Substitutions in a minibinder against a Helicobacter DUF779 protein

A tyrosine on a target loop was the landmark of this site, with side chains from two binder helices gathered around it. The target was a DUF779 domain-containing protein from Helicobacter, possibly just one domain of it, and the binder was a 79-residue minibinder. All structures and binding changes here came from computation on predicted interfaces, and none was measured.

Target sequence: MRVLLMGVPKVILTEEARALIQELKASHPDFIFYQSCGCCDGSVVYVYDRADFKLGDNDICLGSVGGVEFYMHKNQYAYQKHTQLILSVKPIEASEYSLEYGMGKSFEIKSRLFTSEELKAIEQEII

Starting binder: QKYFVRLIIDLLIELKKEKLGMSKKELIELYKLILKLIKKFIKQGYDDKENVYRVIVAQIKTIIKRRRRRKEEEEEQQQ

Predicted structure:
Amino acid sequence: MRVLLMGVPKVILTEEARALIQELKASHPDFIFYQSCGCCDGSVVYVYDRADFKLGDNDICLGSVGGVEFYMHKNQYAYQKHTQLILSVKPIEASEYSLEYGMGKSFEIKSRLFTSEELKAIEQEII
Amino acid sequence: QKYFVRLIIDLLIELKKEKLGMSKKELIELYKLILKLIKKFIKQGYDDKENVYRVIVAQIKTIIKRRRRRKEEEEEQQQ
């Protein structure tokens, strides 16, 4: 019997991002990540209370990181379908429109191309 | 779509009427930010305007909640 027990996660996180998630949960127990649509370097991850962002039919969940769901618009996903997203932390104050504002650091998304073997695994699981 | 525009207007009115510490200058900067986001999405050929409005609403709510919490903390310290 052949069982695919692991997938290739679309979104992963660093230990710094895991720590920032835990710190933020102390004040905001139910938040989400949302990666905005943008140009090449203008794509920004935001943090909102779940109650404040009404998900639309075109928003997809890429999975959970640190117990927090990560969403993006399907048009943005189509642009980034060949990359793994790495939720990281930078030592720069967040946008005041994001929940982590005031903590002196912010979430950021880094990306890498999936390898050919990873892409094959992903495509076999979808089909 | 008219629902989200009305919601944004109501939130801006709340910011002004509730004295949540947002000056006239800050309101103008917020208005400029909203216009900038709309122009950016249109320029990128983004055809889901409801998503743009949902993002704007979330951003405004985030600011309102932070300023309201800040006022509540100041009032507790004065007790």
């Amino acid at each position: 019997m052949r069982v695919l027990l692991m997938g290739v996660p679309k979104v992963i996180l660093t230990e710094e991002a895991r720590a920032l998630i835990q710190e933020l949960k102390a004040s905001h127990p139910d938040f989400i990540f949302y990666q905005s649509c943008g140009c090449c370097d203008g794509s920004v991850v935001y943090v909102y209370d779940r109650a404040d962002f009404k998900l639309g039919d075109n928003d997809i969940c890429l999975g959970s990181v640190g117990g927090v769901e990560f969403y993006m618009h399907k048009n943005q996903y189509a642009y980034q379908k060949h990359t793994q997203l790495i939720l990281s932390v930078k030592p720069i104050e967040a946008s005041e429109y994001s929940l982590e504002y005031g903590m002196g650091k912010s979430f950021e998304i880094k990306s890498r191309l999936f390898t050919s073997e990873e892409l094959k695994a992903i495509e076999q699981e979808i089909i | 779509q008219k629902y989200f525009v009305r919601l944004i207007i109501d939130l801006l009115i709340e910011l002004k009427k509730e004295k949540l510490g947002m000056s006239k200058k800050e309101l103008i900067e917020l208005y400029k930010l909203i216009l900038k986001l709309i122009k950016k999405f249109i320029k990128q050929g983004y055809d889901d305007k409801e998503n743009v409005y949902r993002v704007i609403v979330a951003q405004i709510k985030t600011i309102i909640k932070r300023r309201r919490r800040r006022k509540e903390e100041e009032e507790e310290q004065q007790q």

That tyrosine, target Y97, met binder L30 and L33 from helix 2 and Q59 and I63 from helix 3. Helix 3 also lay across target Y48, D52 and F53, while the loop leading into it approached target C37, H73 and N75. Each design was built on the best design so far and compared with it.

1. N51G was predicted to bind more weakly than the starting design. Early in helix 3, the asparagine had hydrogen-bonded to target Y34 and D59 and rested against H73. Glycine kept none of these contacts, and binder Y46 also lost target H73. Removing a polar anchor probably explained the result, although glycine also tends to loosen helices.

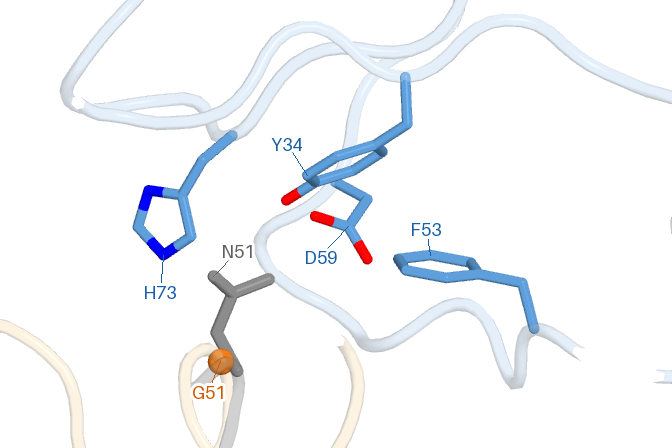
N51G near target Y34, D59 and H73, with the old side chain in gray, the new residue in orange and target residues in blue. The close-ups each come from a single predicted structure, whose polar contacts are dashed; only those that persist from model to model count as bonds in the text.

2. L33Y left predicted binding essentially unchanged. The tyrosine, on helix 2, packed against target Y97 as leucine had and added a hydrogen bond to target Y46. An exposed hydrogen bond may do little more than replace one to water, and the leucine was retained.

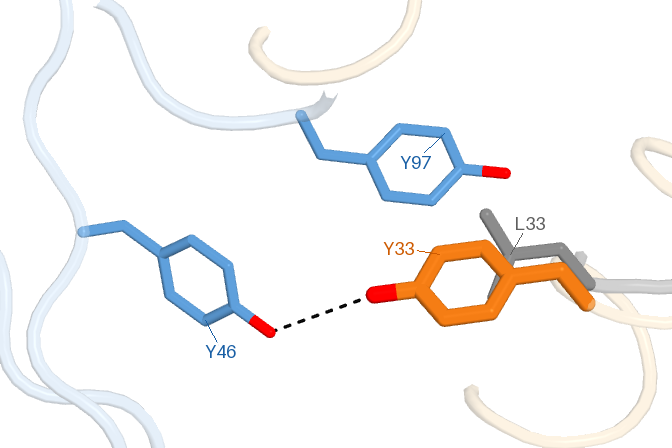
L33Y with target Y46 and Y97.

3. R54Y+V55L was expected to reduce affinity sharply. On helix 3, R54 had lain against target K54 and hydrogen-bonded to its backbone, while V55 touched target F53. The variant could not be placed reliably on the target, so there were no new contacts to interpret, and neither substitution could be blamed alone.

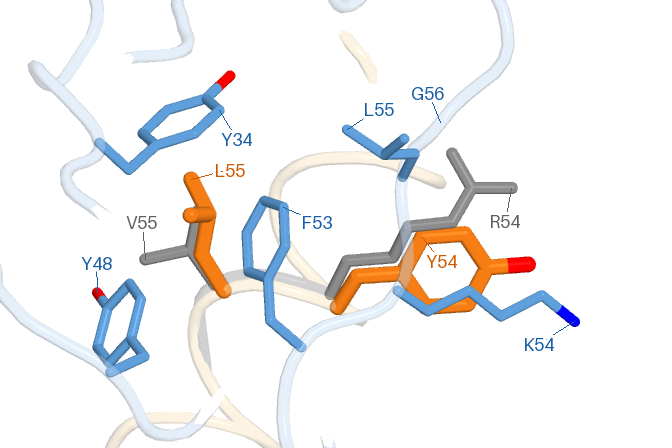
R54Y+V55L with target Y34, F53 and K54.

4. With Q59W, the modelled interface deteriorated. The glutamine, midway along helix 3, had packed against target Y48 and Y97 and hydrogen-bonded to Y48. No trustworthy pose emerged for tryptophan; its broad, rigid ring may have been too much for the space between the tyrosines.

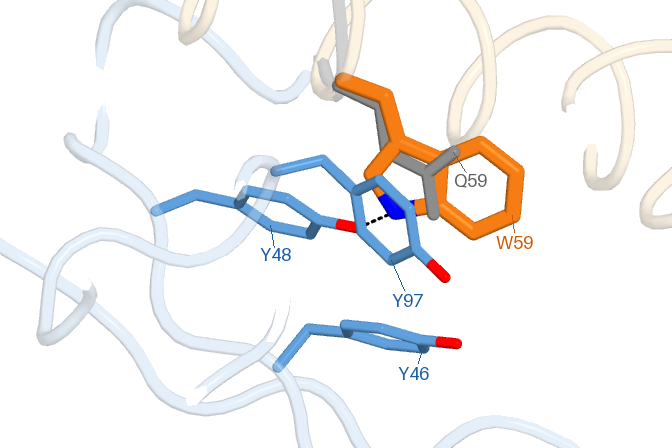
Q59W with target Y46, Y48 and Y97.

5. L33I+A58I was predicted to weaken binding. Both isoleucines kept their predecessors' partners, target Y97 for position 33 and target Y48 and F53 for position 58. However, binder V55 lost target F53, and binder K65 lost its salt bridge to target D49. Extra bulk at 58 might have nudged helix 3 away, though that substitution was not tested alone.

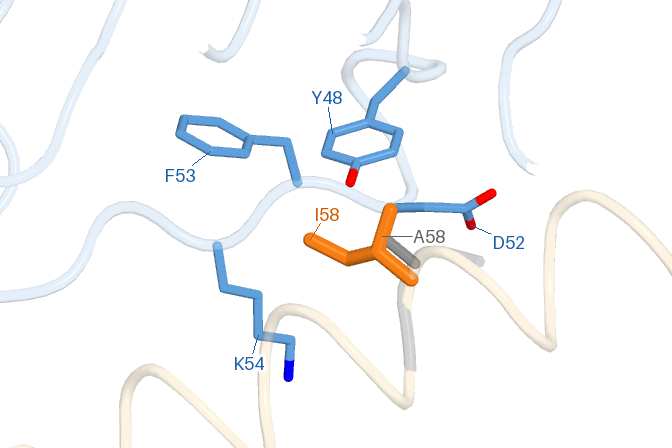
A58I with target Y48, D52 and F53.

6. K40E+Q59M improved predicted binding and became the best design so far. Methionine gave up the hydrogen bond to target Y48 but packed against target Y46 as well as Y48 and Y97, and binder V55 gained target Y34. A flexible, sulfur-containing chain suits aromatic surroundings. Position 40, on helix 2, went from grazing target G38 to no persistent contact, making methionine the likelier, but unproven, contributor.

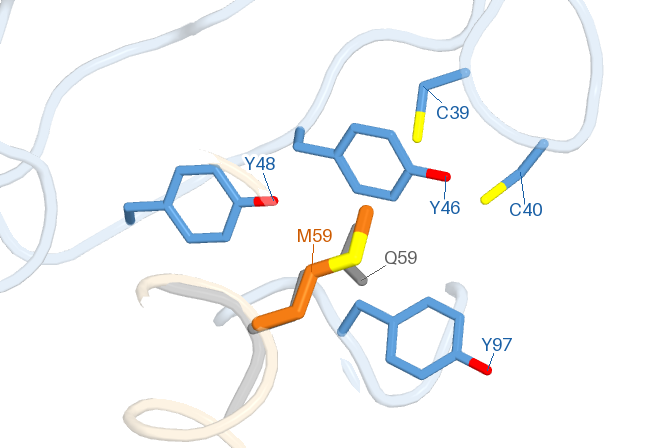
Q59M with target Y46, Y48 and Y97.

7. R66Q made no appreciable difference to predicted affinity and was not kept. Further along helix 3, glutamine preserved the contact with target Y101 and the hydrogen bond to the S98 backbone, but exchanged the bond to the E96 backbone for packing. Binder R67 and R70 formed salt bridges with target E96, perhaps making up the difference.

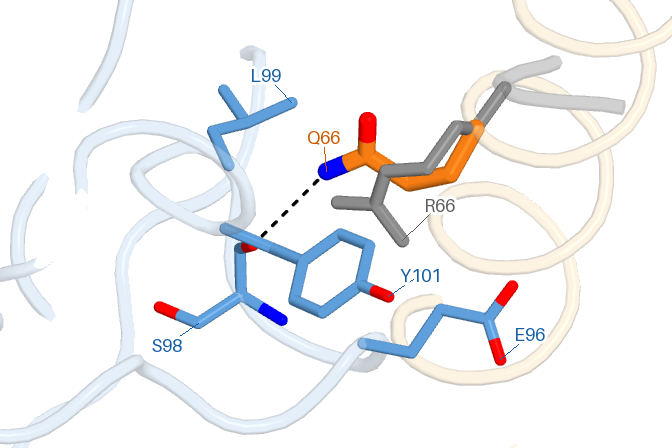
R66Q with target E96, S98 and Y101.

8. N51K was expected to reduce affinity. Lysine still touched target H73 but lacked the asparagine's hydrogen bond to target Y34. Nearby, binder D48 lost its hydrogen bond to target N58 and its packing on H73. The long side chain seemed to disturb this polar cluster without adding a bond of its own.

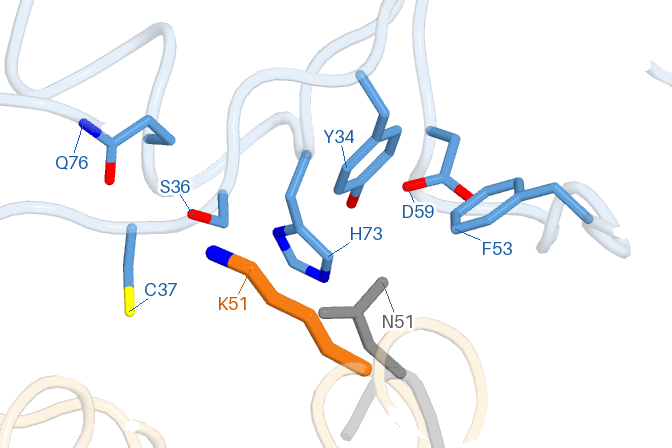
N51K with target Y34, D59 and H73.

9. Predicted binding fell steeply with R54Y+M59D+R66W, and no dependable pose was found. The three replaced helix 3 residues had contacted target K54, the Y46, Y48 and Y97 cluster, and the E96 to Y101 loop, respectively. A short carboxylate seemed a poor substitute for methionine among aromatic rings, and R54Y had appeared in the other large loss, but the effects could not be separated.

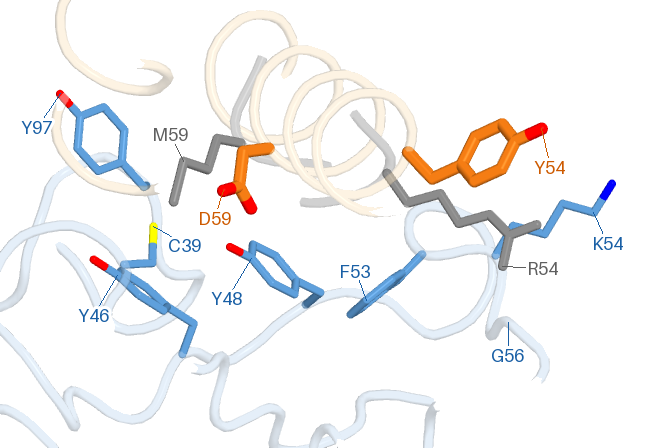
M59D and R54Y, laid onto the earlier design's pose, with target Y46, Y48, K54 and Y97.

10. N51S was predicted to bind more tightly and was carried forward. Serine traded the hydrogen bond to target Y34 for one to target H73, and binder R54 gained contacts with target L55 and G56, although binder D48 stopped packing on H73. Set beside glycine and lysine, this suggested that the position suited a compact side chain that could still hydrogen-bond.

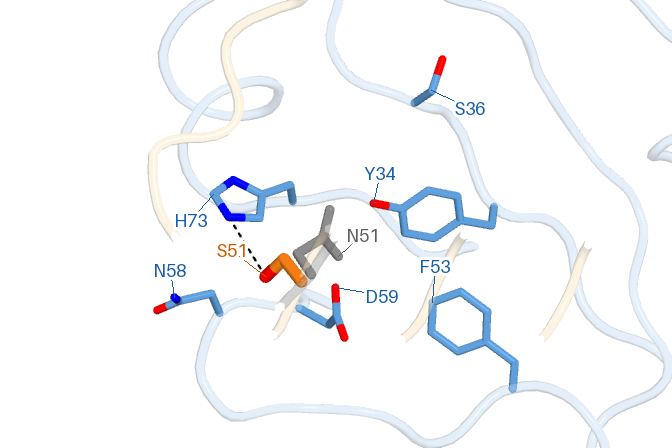
N51S with target Y34, D59 and H73.

11. The modelled interface deteriorated severely with R54S+T62A. Serine at 54 kept the hydrogen bond to the target K54 backbone and touched F53, but lost arginine's packing along K54, L55 and G56. Alanine, two turns further along, only brushed target L99, where threonine had packed. Binder S51 also switched its hydrogen bond from target H73 to D59. Trimming both side chains probably removed too much contact surface.

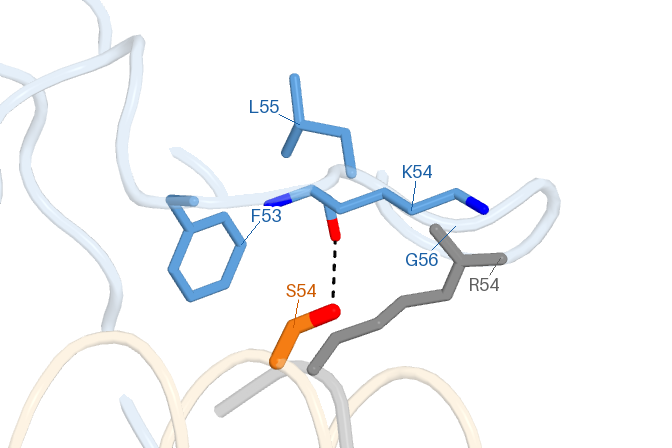
R54S with target F53, K54, L55 and G56.

12. Q44E+G45N+M59L was predicted to bind more weakly. At the end of helix 2, E44 still touched target C37 but lost the backbone hydrogen bond to G38. In the following loop, N45 packed on target H73 and N75 and hydrogen-bonded to N75, as the glycine backbone had, while binder Y46 lost target C37 and H73. Leucine at 59 reached only Y97 of the three target tyrosines. Either the altered loop or the shorter, branched side chain could have been responsible.

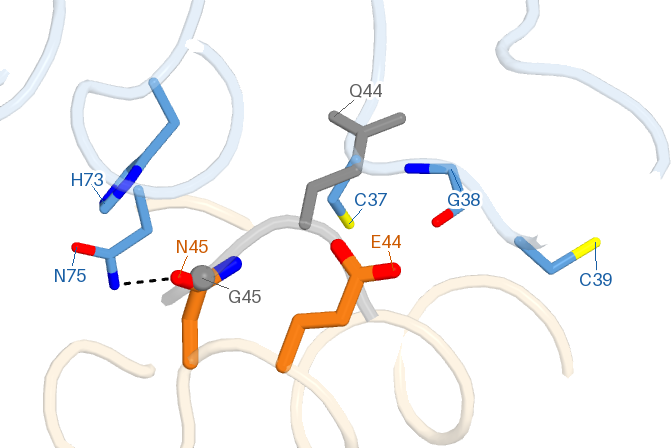
Q44E and G45N, with the old binder laid onto the new pose, near target C37, G38, H73 and N75.

13. S51Y reduced predicted binding. The ring packed against target Y34, C37 and H73 and hydrogen-bonded to the C37 backbone, but serine's bond to H73 disappeared. Binder Y46 lost target H73, and binder V55 lost target Y34. The tyrosine appeared to make its contacts at its neighbours' expense.

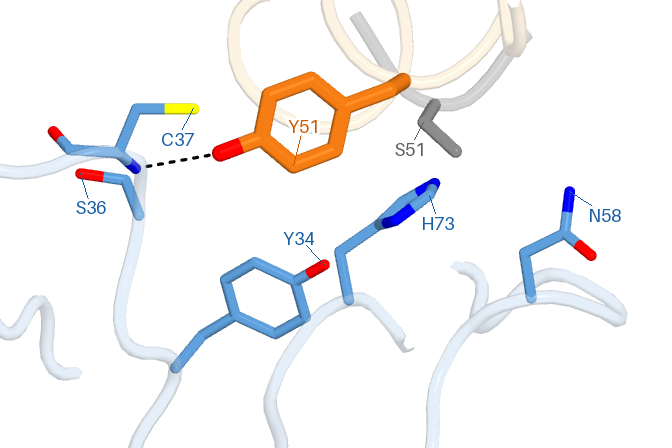
S51Y with target Y34, C37 and H73.

14. R54I+R70K was expected to lower affinity. Isoleucine packed on target F53 and K54 but lost the backbone hydrogen bond and the reach to L55 and G56, while binder V55 and A58 both lost F53. Late in helix 3, R70 had scarcely touched target Y101, and lysine made no lasting contact. Position 54 was thus the likelier cause, even though isoleucine removed a positive charge from beside target K54.

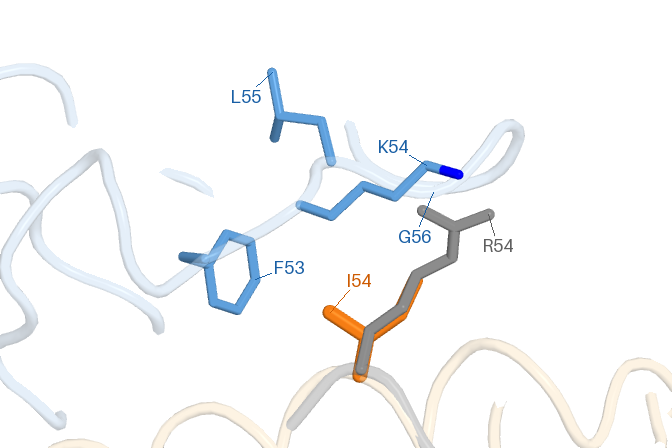
R54I with target F53, K54, L55 and G56.

15. G45S+S51L was predicted to bind far more weakly. The binder loop lost its backbone hydrogen bond from position 45 to target N75, perhaps because it needed a conformation easier for glycine. Leucine at 51 packed on target Y34 and H73 but had no hydroxyl to offer the histidine. Binder Y46 again lost H73, and binder R54 left target L55 and G56 while gaining a salt bridge to D59. Both substitutions could have contributed.

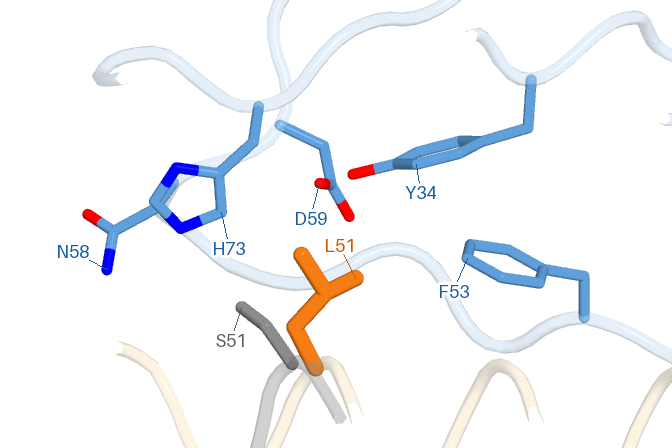
S51L with target Y34, D59 and H73.

16. With T62V, predicted binding was reduced. Valine has nearly the shape of threonine but no hydroxyl, and it packed against target Y48 and Y97 instead of L99. Binder S51 also lost its hydrogen bond to target H73. A small shift of helix 3 might have linked the two changes, but the contacts gave no firm explanation.

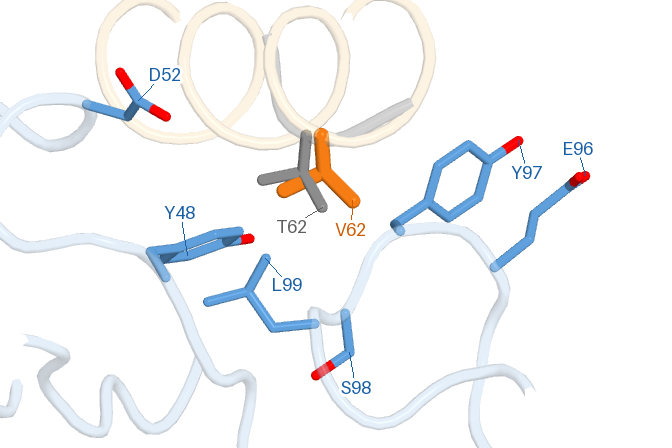
T62V with target Y48, Y97 and L99.

17. L20P+D47M+M59R was expected to enhance affinity greatly and became the best design so far. Arginine kept methionine's packing on target Y46, Y48 and Y97 and restored a hydrogen bond to Y48; its long chain and flat, charged tip are well suited to tyrosine rings. In the loop before helix 3, M47 packed on target H73, replacing aspartate's hydrogen bond to N75. Binder Y46 gained a backbone hydrogen bond to target N75 and packing on Q76, and binder T62 reached target Y97. Position 20, in an earlier loop, made no regular target contact before or after. The gain could be credited only to the three together.

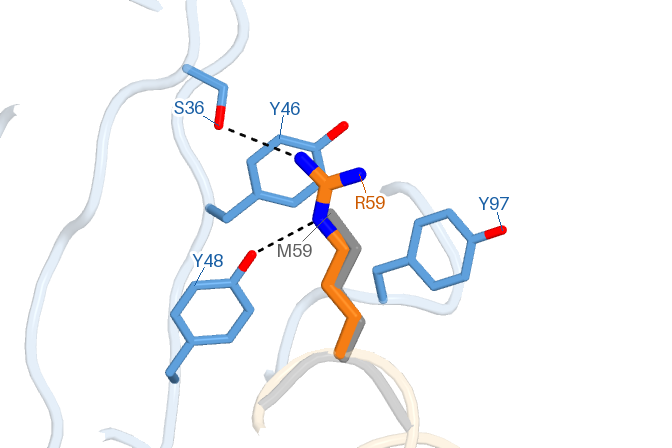
M59R with target Y46, Y48 and Y97.

18. K49R left predicted binding unchanged and was not adopted. Neither residue, at the start of helix 3, held a contact with the target, so little was expected from exchanging one positive side chain for another.

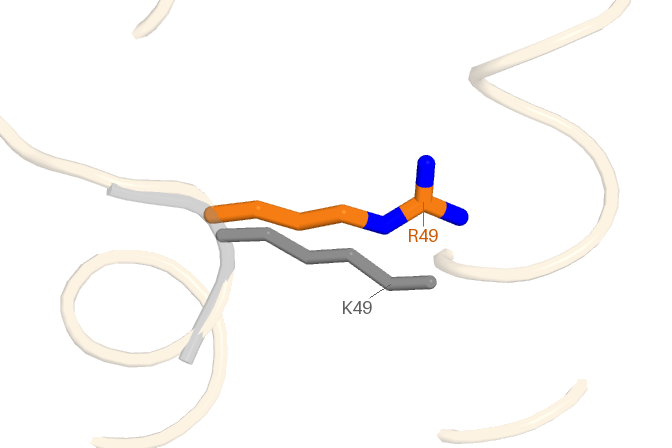
K49R, with no target residue close enough to be drawn.

19. V55N+V57L was predicted to bind about as tightly as the best design so far and was also set aside. On helix 3, asparagine kept valine's contact with target Y34 but lost F53, and leucine at 57 gave up only a glancing contact with target D52. Binder M47 gained target Y34, which may have offset the loss.

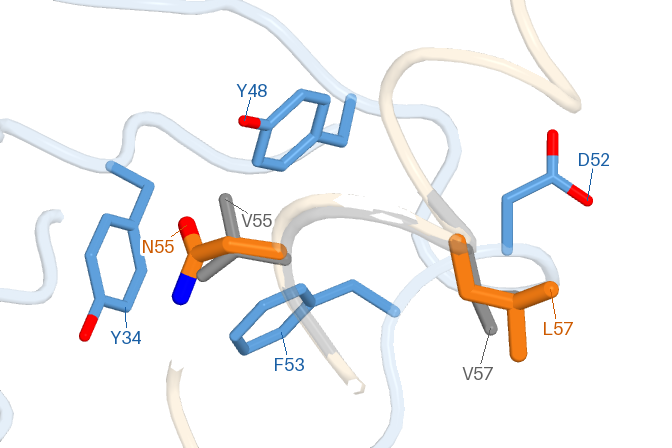
V55N+V57L with target Y34, D52 and F53.

The best design overall was design 17, which carried L20P+K40E+D47M+N51S+Q59R relative to the start. It was predicted to bind far more tightly than the starting design, with a confidently modelled interface.

Final binder: QKYFVRLIIDLLIELKKEKPGMSKKELIELYKLILKLIKEFIKQGYMDKESVYRVIVARIKTIIKRRRRRKEEEEEQQQ

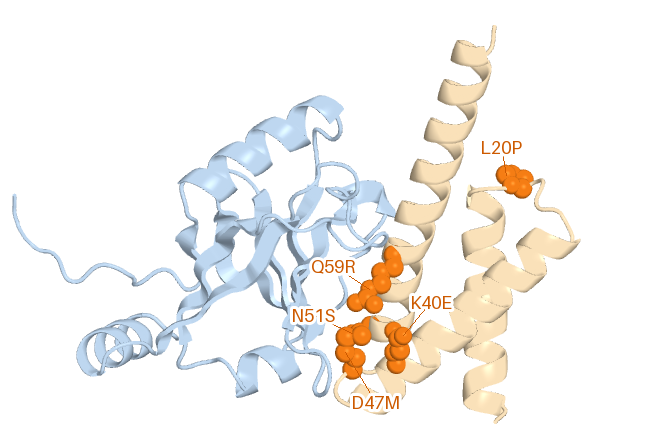
The final complex, with the target in pale blue, the binder in pale orange and side chains that differ from the start as orange spheres.

For this target, the predictions favored a long, unbranched side chain at binder position 59, reaching target Y46, Y48 and Y97. The best design had arginine there, which could both pack and hydrogen-bond. Beside target H73, they favored a small hydrogen-bonding residue at binder position 51, serine above all, supported by a binder loop in which Y46 and M47 supplied packing and D48 supplied hydrogen bonds. They also favored keeping the binder's threonine at 62 and, less certainly because these were changed only in combinations, glycine at 45, arginine at 54 and alanine at 58. Binder K65 completed the interface with a salt bridge to target D52, while positions 33, 49, 55, 57 and 66 tolerated some change.

The predictions argued against glycine or large side chains at binder position 51, tryptophan at 59 and valine at 62. Aspartate or leucine at 59, and any replacement at 45 or 54, appeared only in combinations predicted to bind more weakly. New contacts were not enough in themselves, particularly when they displaced those of neighbouring residues.